Mutating an antibody against an ADP-ribosyl-(dinitrogen reductase) hydrolase

The target was a protein annotated as an ADP-ribosyl-(dinitrogen reductase) hydrolase from a Halothiobacillaceae bacterium, or possibly one domain of it. Its binding site consisted mostly of loops and strands, with a hydrophobic patch, a pair of arginines and an acidic turn. The binder was an antibody Fv, made of heavy and light variable domains.

Target sequence: MELLISQRIKEKLLAKTPPVHEDEIAQCFANRSGKFLIDLRAEHQTDPATRWFIAETNAGRQLKVIFVPTEDGIRIKSAYDPEPAAVRLYYDKAFN

Starting antibody: VH: QVQLQESGPGLVKPSETLSLTCAVSGYSVTSLGFVGWIRQPPGKGLEWIGSIDRNGRTNYNPSLKSRVTISVDTSKNQFSLKLSSVTAADTAVYYCAGGKYFLFSFKNWGQGTLVTVSS VL: QSVLTQPPSVSAAPGQKVTISCSGSSSNIGNNYVSWYQQLPGTAPKRLIYDSSKRESGIPDRFSGSKSGTSATLGITGLQTGDEADYYCGTSNVNEIIVFGGGTKLEIK

Backbone model:
């Protein structure tokens, strides 16, 4: 799995509290148990559509990961600790 | 450079299990993003059966999923299909194929093998 | 019963051009890349177009792909008798379920 992370996104991830590291994102993809969901927000319209999911790192940190799949790899748009409402939404929508 | 080749019995009796193997050469099977099986009944279109990714996650065609198992043998650089409880409707050319994860398409295809289900 | 709808056949003379349509929905084509496959008689499918509009290496530029909304189109210009084949579109949904169109037979007359 090849993660494509631009310099701008790398800086954004390291500015999170706590910082989000690239290996944590890779672990979330490997540990995924639910479906991907489509990001329906108008400012995130892409082709192919931007997707998101919630999964845990190997250390148990829960992250919301937002990405666009491409032939060359997975383009990361963002990753961060989700609000409890987003976790609830994910489990309501992504496990059926 | 990547080459895929199907093998297995060309004739299977109804109610038995269809079992096919795909040998991968030129690449490690774990270096492909995902691998899978597609079938084509004579004179008809392509039907995706299922796929398995490098993390072992499987996805199956909902119409077949109760009867399908796809697995990988990394020591032999192979992956396999088992389709249980076959009927004449399962007669088809079976292709193994591979692609990159999230591309939702298959770059590399085997030559296909005809499996006939006959009583 | 294909999820993606293609015309059963199209025909044209050598040197002409054709388009082959593939109609789906927001849950498949609308949210995902589309690929196109050529199947010459008696052979395995070969991917022509990936990522909706990119040609595989070695595919001449008279083959083109595009996508708009929930539909995709394969264009073939300068038709040659060797282009006579079945053509399939393919895509997926977000759950990695892969679907194909029913196929289109291209006849060169």
């Amino acid at each position: 799995m090849e993660l494509l992370i631009s310099q701008r996104i790398k800086e954004k991830l390291l500015a999170k509290t706590p910082p989000v590291h690239e290996d944590e994102i890779a672990q979330c993809f490997a540990n995924r148990s639910g479906k991907f969901l489509i990001d329906l927000r108008a400012e995130h319209q892409t082709d192919p559509a931007t997707r998101w999911f919630i999964a845990e790192t190997n250390a148990g940190r829960q992250l919301k990961v937002i990405f666009v799949p491409t032939e060359d790899g997975i383009r990361i748009k963002s990753a961060y600790d989700p609000e409890p409402a987003a976790v609830r939404l994910y489990y309501d929508k992504a496990f059926n | 450079q990547v080459q895929l080749q199907e093998s297995g019995p060309g004739l299977v009796k109804p109610s038995e299990t269809l079992s096919l193997t795909c040998a991968v050469s030129g690449y490690s099977v774990t270096s492909l993003g995902f691998v899978g099986w597609i079938r084509q009944p004579p004179g008809k279109g392509l039907e995706w059966i299922g796929s398995i990714d490098r993390n072992g996650r499987t996805n199956y065609n909902p119409s077949l999923k109760s009867r399908v198992t796809i697995s990988v043998d990394t020591s032999k650089n192979q992956f396999s299909l088992k389709l249980s409880s076959v009927t004449a409707a399962d007669t088809a050319v079976y292709y193994c194929a591979g692609g990159k994860y999230f591309l939702f398409s298959f770059k590399n295809w085997g030559q296909g093998t005809l499996v006939t289900v006959s009583s | 019963q294909s999820v993606l709808t293609q015309p059963p056949s199209v025909s044209a003379a050598p040197g002409q051009k054709v388009t082959i349509s593939c109609s789906g929905s927001s849950s498949n084509i609308g949210n995902n890349y589309v690929s196109w496959y050529q199947q010459l008689p008696g052979t395995a499918p070969k991917r022509l177009i990936y990522d909706s509009s990119k040609r595989e290496s070695g595919i001449p530029d008279r083959f083109s792909g595009s996508k708009s909304g929930t539909s995709a189109t394969l264009g073939i210009t300068g038709l040659q008798t060797g282009d006579e084949a079945d053509y399939y579109c393919g895509t997926s949904n977000v759950n990695e379920i892969i679907v194909f169109g029913g196929g289109t037979k291209l006849e060169i007359k």

Every structure and binding outcome here was computed, not measured. Numbering runs sequentially along each chain, without an antibody scheme. Antibody residues are marked heavy or light, and all others belong to the target.

At the start, heavy Phe102 sat in the hydrophobic patch of Phe29, Phe36, Pro69 and Ile74. Light CDR1 lay along Asp47 to Arg51, and both chains met Glu71 in the acidic turn. Each candidate was built on the baseline, the best design so far, and compared with it.

The first candidate put arginine in place of light Asn31 and leucine in place of light Tyr33, both in CDR1, and was predicted to bind better. The arginine kept the backbone hydrogen bond to Ala49 and also reached Ile38. The leucine rested on Asp47 and Pro48, as the tyrosine had, and added Thr70. Wider packing may have outweighed a lost salt bridge between light Glu96 and Arg32, though neither mutation could be credited alone. Both entered the baseline.

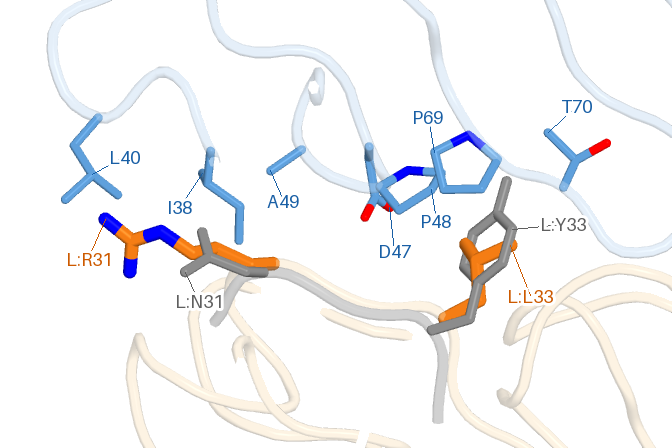
Light Asn31 to arginine and Tyr33 to leucine, with old side chains gray, new ones orange, and target residues including Ile38, Pro48, Ala49 and Thr70 blue. Only one of the repeated predictions is pictured each time, with dashes for its possible hydrogen bonds; some don't hold up in repeat predictions, and the text doesn't count them.

Arginine in place of light Tyr50, in the framework, left predicted binding about the same. It still leaned on Glu71 and formed a salt bridge with Asp72, but heavy CDR3 lost some packing, perhaps cancelling the benefit. The tyrosine stayed.

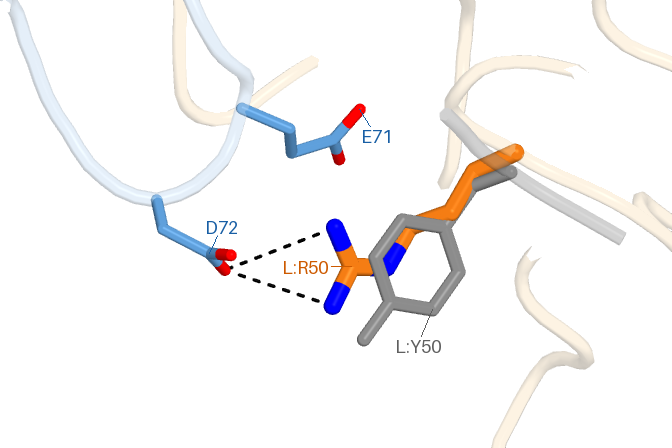
Light Tyr50 to arginine, beside target Glu71 and Asp72.

Arginine in place of heavy Lys100, with leucine in place of heavy Ser105, gave a large predicted loss. In CDR3, the lysine had pressed against Glu71 and the serine had grazed it. Larger side chains may have crowded the turn, but the model could not place this antibody reliably.

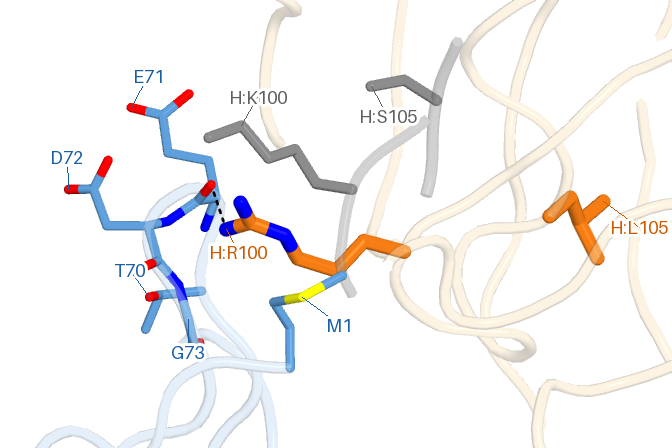
Heavy Lys100 to arginine and Ser105 to leucine, near target Thr70, Glu71 and Asp72.

With phenylalanine in place of light Leu33, the antibody was much less likely to bind, by the model. No dependable structure showed what became of leucine's contacts with Asp47, Pro48 and Thr70. A rigid ring may have fitted poorly, although the starting design had accommodated tyrosine there.

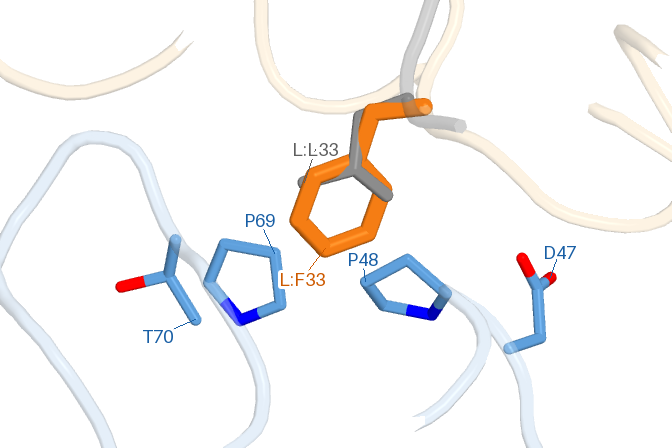
Light Leu33 to phenylalanine, among target Asp47, Pro48, Pro69 and Thr70.

Threonine in place of light Tyr50 made the modelled interaction far weaker. The complex was uncertain, but a short, branched side chain plausibly covered Glu71 less well than tyrosine or arginine had.

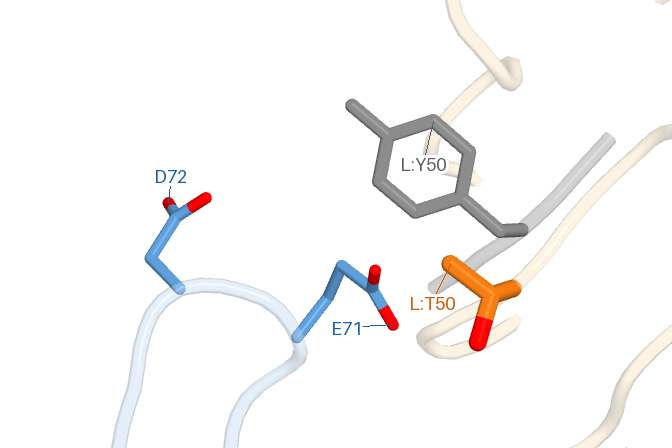
Light Tyr50 to threonine, beside target Glu71 and Asp72.

The next candidate had leucine in place of heavy Tyr101, tryptophan in place of heavy Phe102 and isoleucine in place of light Leu33. It was predicted to bind far worse. The tyrosine had hydrogen-bonded to the backbone of Glu2, the phenylalanine had filled the hydrophobic patch, and the light leucine had covered Pro48. Without a trustworthy structure, the blame could not be divided.

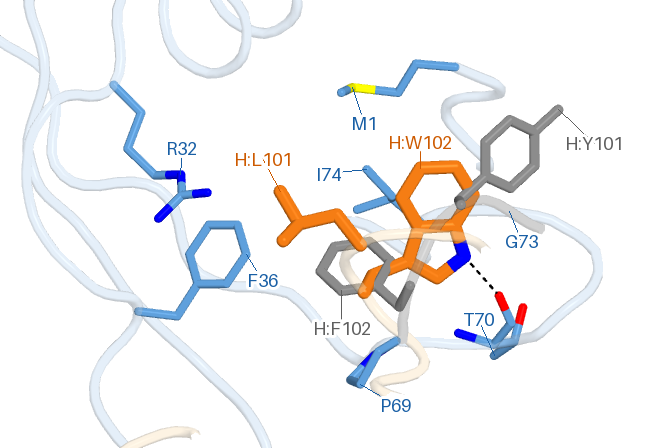
Heavy Tyr101 to leucine and Phe102 to tryptophan, near target Met1, Phe36, Pro69 and Ile74.

Aspartate in place of heavy Lys100, histidine in place of light Asn32 and methionine in place of light Leu33 together brought a steep predicted loss. The model settled on no clear arrangement. Possible causes included new negative charge beside Glu71 and removal of the asparagine that hydrogen-bonded to Arg51.

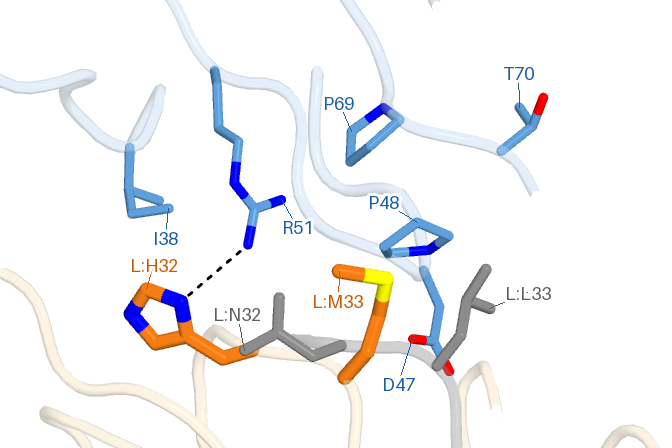
Light Asn32 to histidine and Leu33 to methionine, near target Pro48, Arg51 and Thr70.

Asparagine in place of light Lys54, in CDR2, greatly weakened the modelled interaction. The lysine had formed a salt bridge with Asp72, which a shorter, neutral amide cannot do. That was the likely cost, although the new geometry was unresolved.

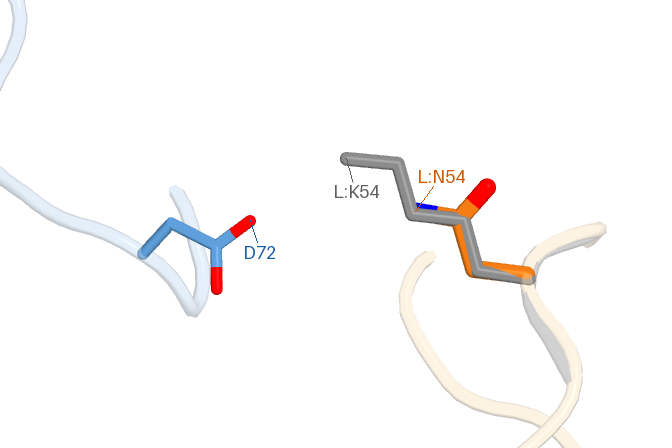
Light Lys54 to asparagine, overlaid on the baseline's pose beside target Asp72.

A candidate combining lysine in place of heavy Arg57, valine in place of light Tyr50 and isoleucine in place of light Glu96 was predicted to bind worse. In heavy CDR2, the lysine gave up arginine's packing and backbone hydrogen bond at Arg32 and bonded to the backbone of Ser33. The valine still touched Glu71, and the isoleucine, in light CDR3, settled against Phe36. These contacts did not single out a cause.

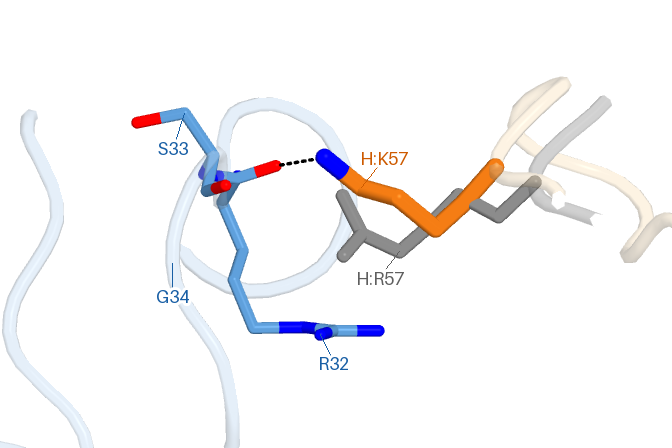
Heavy Arg57 to lysine, beside target Arg32, Ser33 and Gly34.

Lysine in place of light Asp51, in CDR2, made binding far less likely, by the model, and left the antibody's placement in doubt. The aspartate had sat close to the like charges of Glu71 and Asp72, but it also packed against Glu71 and hydrogen-bonded to its backbone. That local fit apparently mattered more than pairing opposite charges.

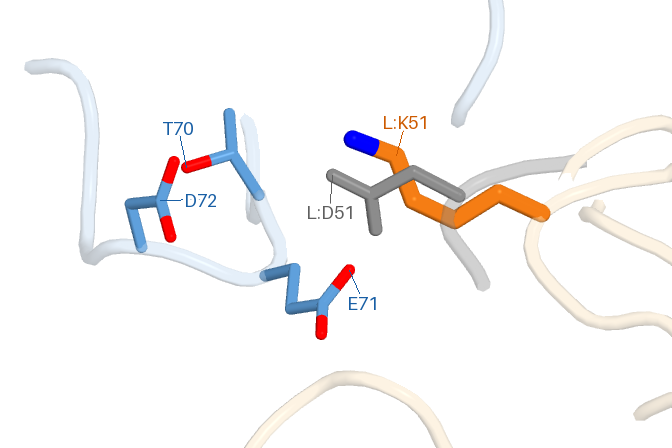
Light Asp51 to lysine, beside target Thr70, Glu71 and Asp72.

Isoleucine in place of light Leu33, this time alone, made little predicted difference. It kept Pro48 but let go of Asp47 and Thr70, while light Glu96 regained its salt bridge with Arg32, possibly in compensation. The baseline kept leucine.

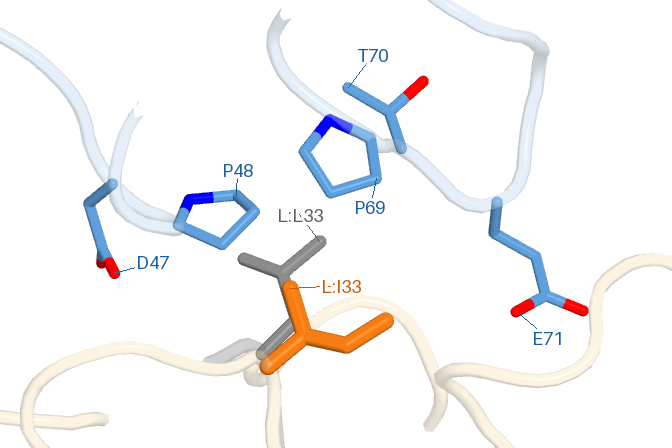
Light Leu33 to isoleucine, near target Asp47, Pro48 and Thr70.

Lysine in place of heavy Arg57, paired with isoleucine in place of light Asn32, was predicted to bind much worse. The lysine only skimmed the loop from Arg32 to Lys35, and the isoleucine met Ile38 instead of bonding to Arg51. Each position lost a hydrogen bond, so either could have been responsible.

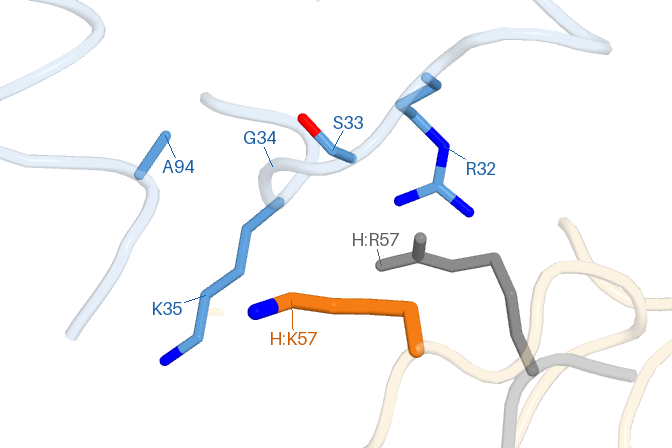
Heavy Arg57 to lysine, along target Arg32, Ser33, Gly34 and Lys35.

Serine in place of light Val94, in CDR3, produced a predicted gain. Both side chains touched Ile38, so the local contact did not explain it. Elsewhere, heavy Phe102 picked up Met1 and Phe29, and light Asp51 reached Thr70, suggesting that the smaller residue let the antibody seat more snugly. This became the baseline.

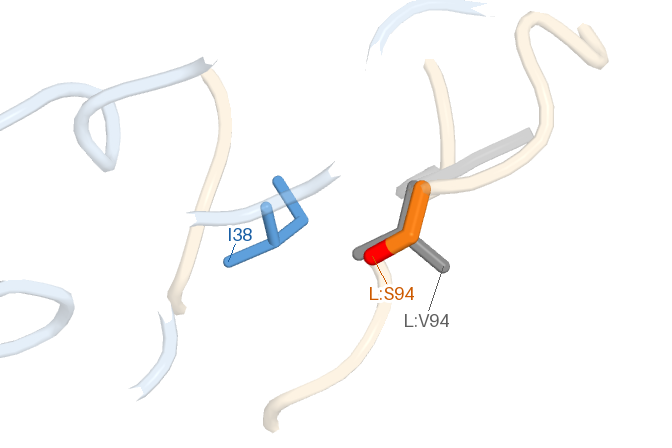
Light Val94 to serine, beside target Ile38.

Glutamate in place of heavy Asn55, in CDR2, left the modelled interaction essentially unchanged. It stayed against Ala30 but lost asparagine's hydrogen bond to that backbone. Heavy Arg57 gained bonds to the backbones of Phe29 and Ala30, perhaps an even trade. The mutation was not kept.

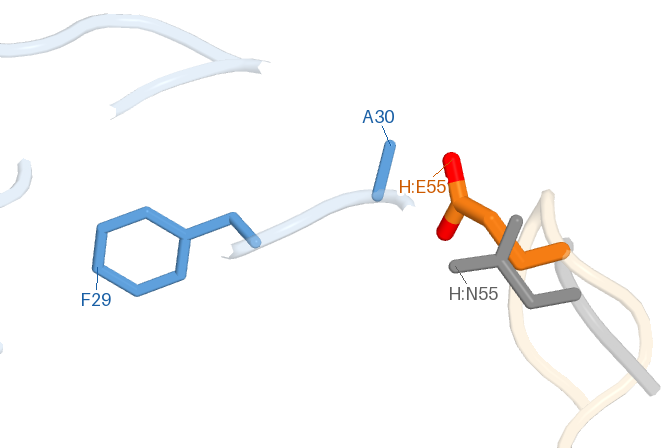
Heavy Asn55 to glutamate, beside target Phe29 and Ala30.

Glycine in place of light Asn32 caused a large predicted loss, with no reliable complex. Glycine had no side chain to offer Arg51 and may also have loosened the loop.

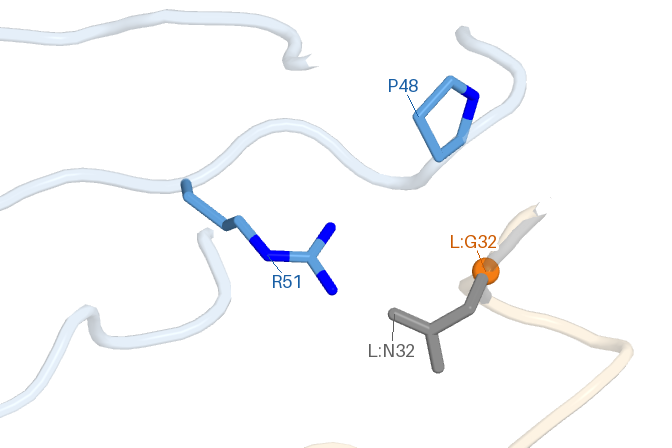
Light Asn32 to glycine, overlaid on the baseline's pose near target Pro48 and Arg51.

Valine in place of light Asn32 was also predicted to bind far worse, again without a clear structure. Valine has roughly asparagine's size but none of its polarity. Every candidate that replaced this residue fared badly, pointing to the amide's hydrogen bond with Arg51 as the important feature.

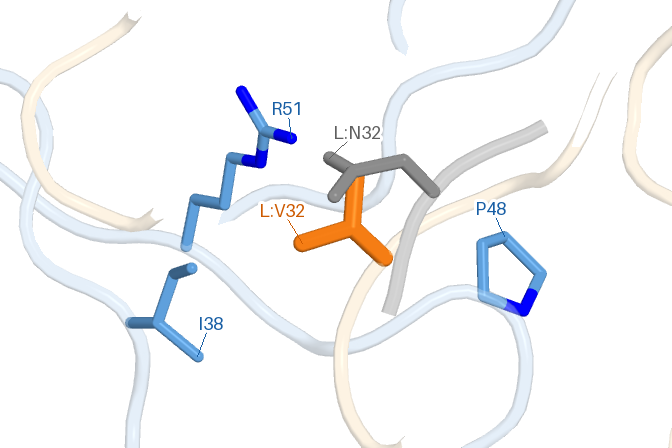
Light Asn32 to valine, near target Ile38, Pro48 and Arg51.

Methionine in place of heavy Tyr101 and tyrosine in place of heavy Phe102 weakened the modelled interaction. Heavy position 101 made only glancing contact before and after, while the new tyrosine lost phenylalanine's hold on Phe67 and Pro69. Its hydroxyl may have suited the greasy patch poorly, though it was not tested alone.

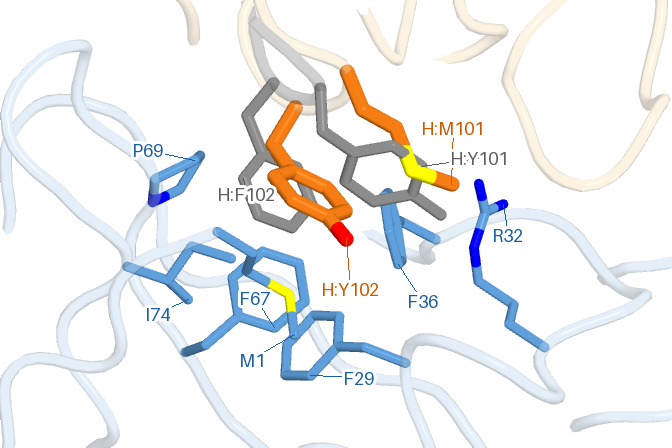
Heavy Tyr101 to methionine and Phe102 to tyrosine, near target Phe29, Phe36, Phe67, Pro69 and Ile74.

A candidate with valine in place of heavy Phe34, tyrosine in place of heavy Asn59 and leucine in place of light Asn95 was predicted to bind better. Heavy position 34, in CDR1, had no steady target contact either way. The tyrosine, in heavy CDR2, hydrogen-bonded to Arg32, which the shorter asparagine had not reached. In light CDR3, the leucine packed against Phe36 and Pro69, where asparagine had merely brushed Lys35. These additions may have outweighed light Ser94 leaving Ile38 and light Glu96 losing its salt bridge to Arg32, but their separate effects were unknown. All three mutations were kept.

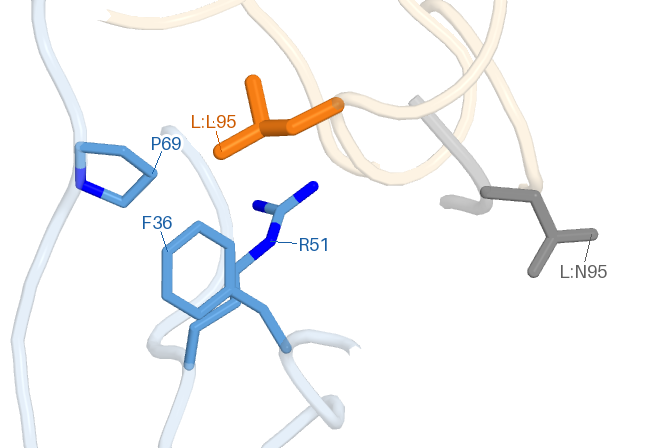
Light Asn95 to leucine near target Phe36, Arg51 and Pro69, with the old antibody overlaid on the new pose.

That candidate was the best overall and was predicted to bind far better than the start, with a confidently modelled interface. It carried heavy Val34 and Tyr59, and light Arg31, Leu33, Ser94 and Leu95.

Final antibody: VH: QVQLQESGPGLVKPSETLSLTCAVSGYSVTSLGVVGWIRQPPGKGLEWIGSIDRNGRTYYNPSLKSRVTISVDTSKNQFSLKLSSVTAADTAVYYCAGGKYFLFSFKNWGQGTLVTVSS VL: QSVLTQPPSVSAAPGQKVTISCSGSSSNIGRNLVSWYQQLPGTAPKRLIYDSSKRESGIPDRFSGSKSGTSATLGITGLQTGDEADYYCGTSNSLEIIVFGGGTKLEIK

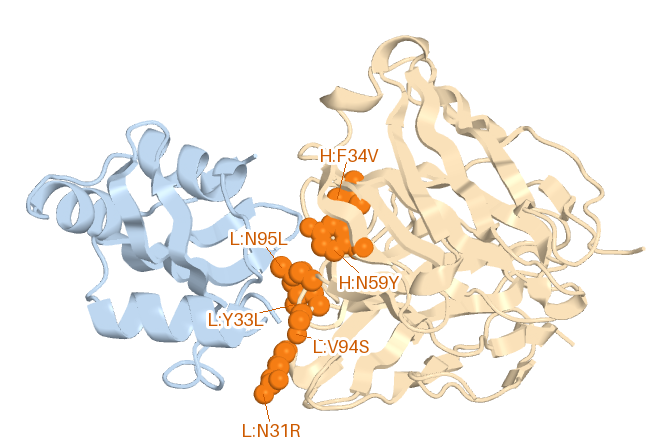
The final complex, with the target pale blue, the antibody pale orange and side chains that differ from the start as orange spheres.

The predictions favored nonpolar side chains on the target's hydrophobic patch, with phenylalanine at heavy 102 and leucine at light 95, although both positions changed only in combinations. In light CDR1 they favored asparagine at 32 for its bond to Arg51 and leucine or isoleucine at 33 against Pro48. The best design also had light Arg31, which ended in a salt bridge with Glu43, a small serine at light 94, and heavy Tyr59 reaching Arg32.

At the acidic turn, the model preferred a positive charge at light 54, a large side chain such as tyrosine or arginine at light 50, and the backbone-bonding aspartate at light 51 despite its charge. It argued against replacing light Asn32, shortening light Tyr50, neutralizing light Lys54, reversing the charge of light Asp51 or putting phenylalanine at light 33, and, less certainly, against a larger or more polar ring at heavy 102.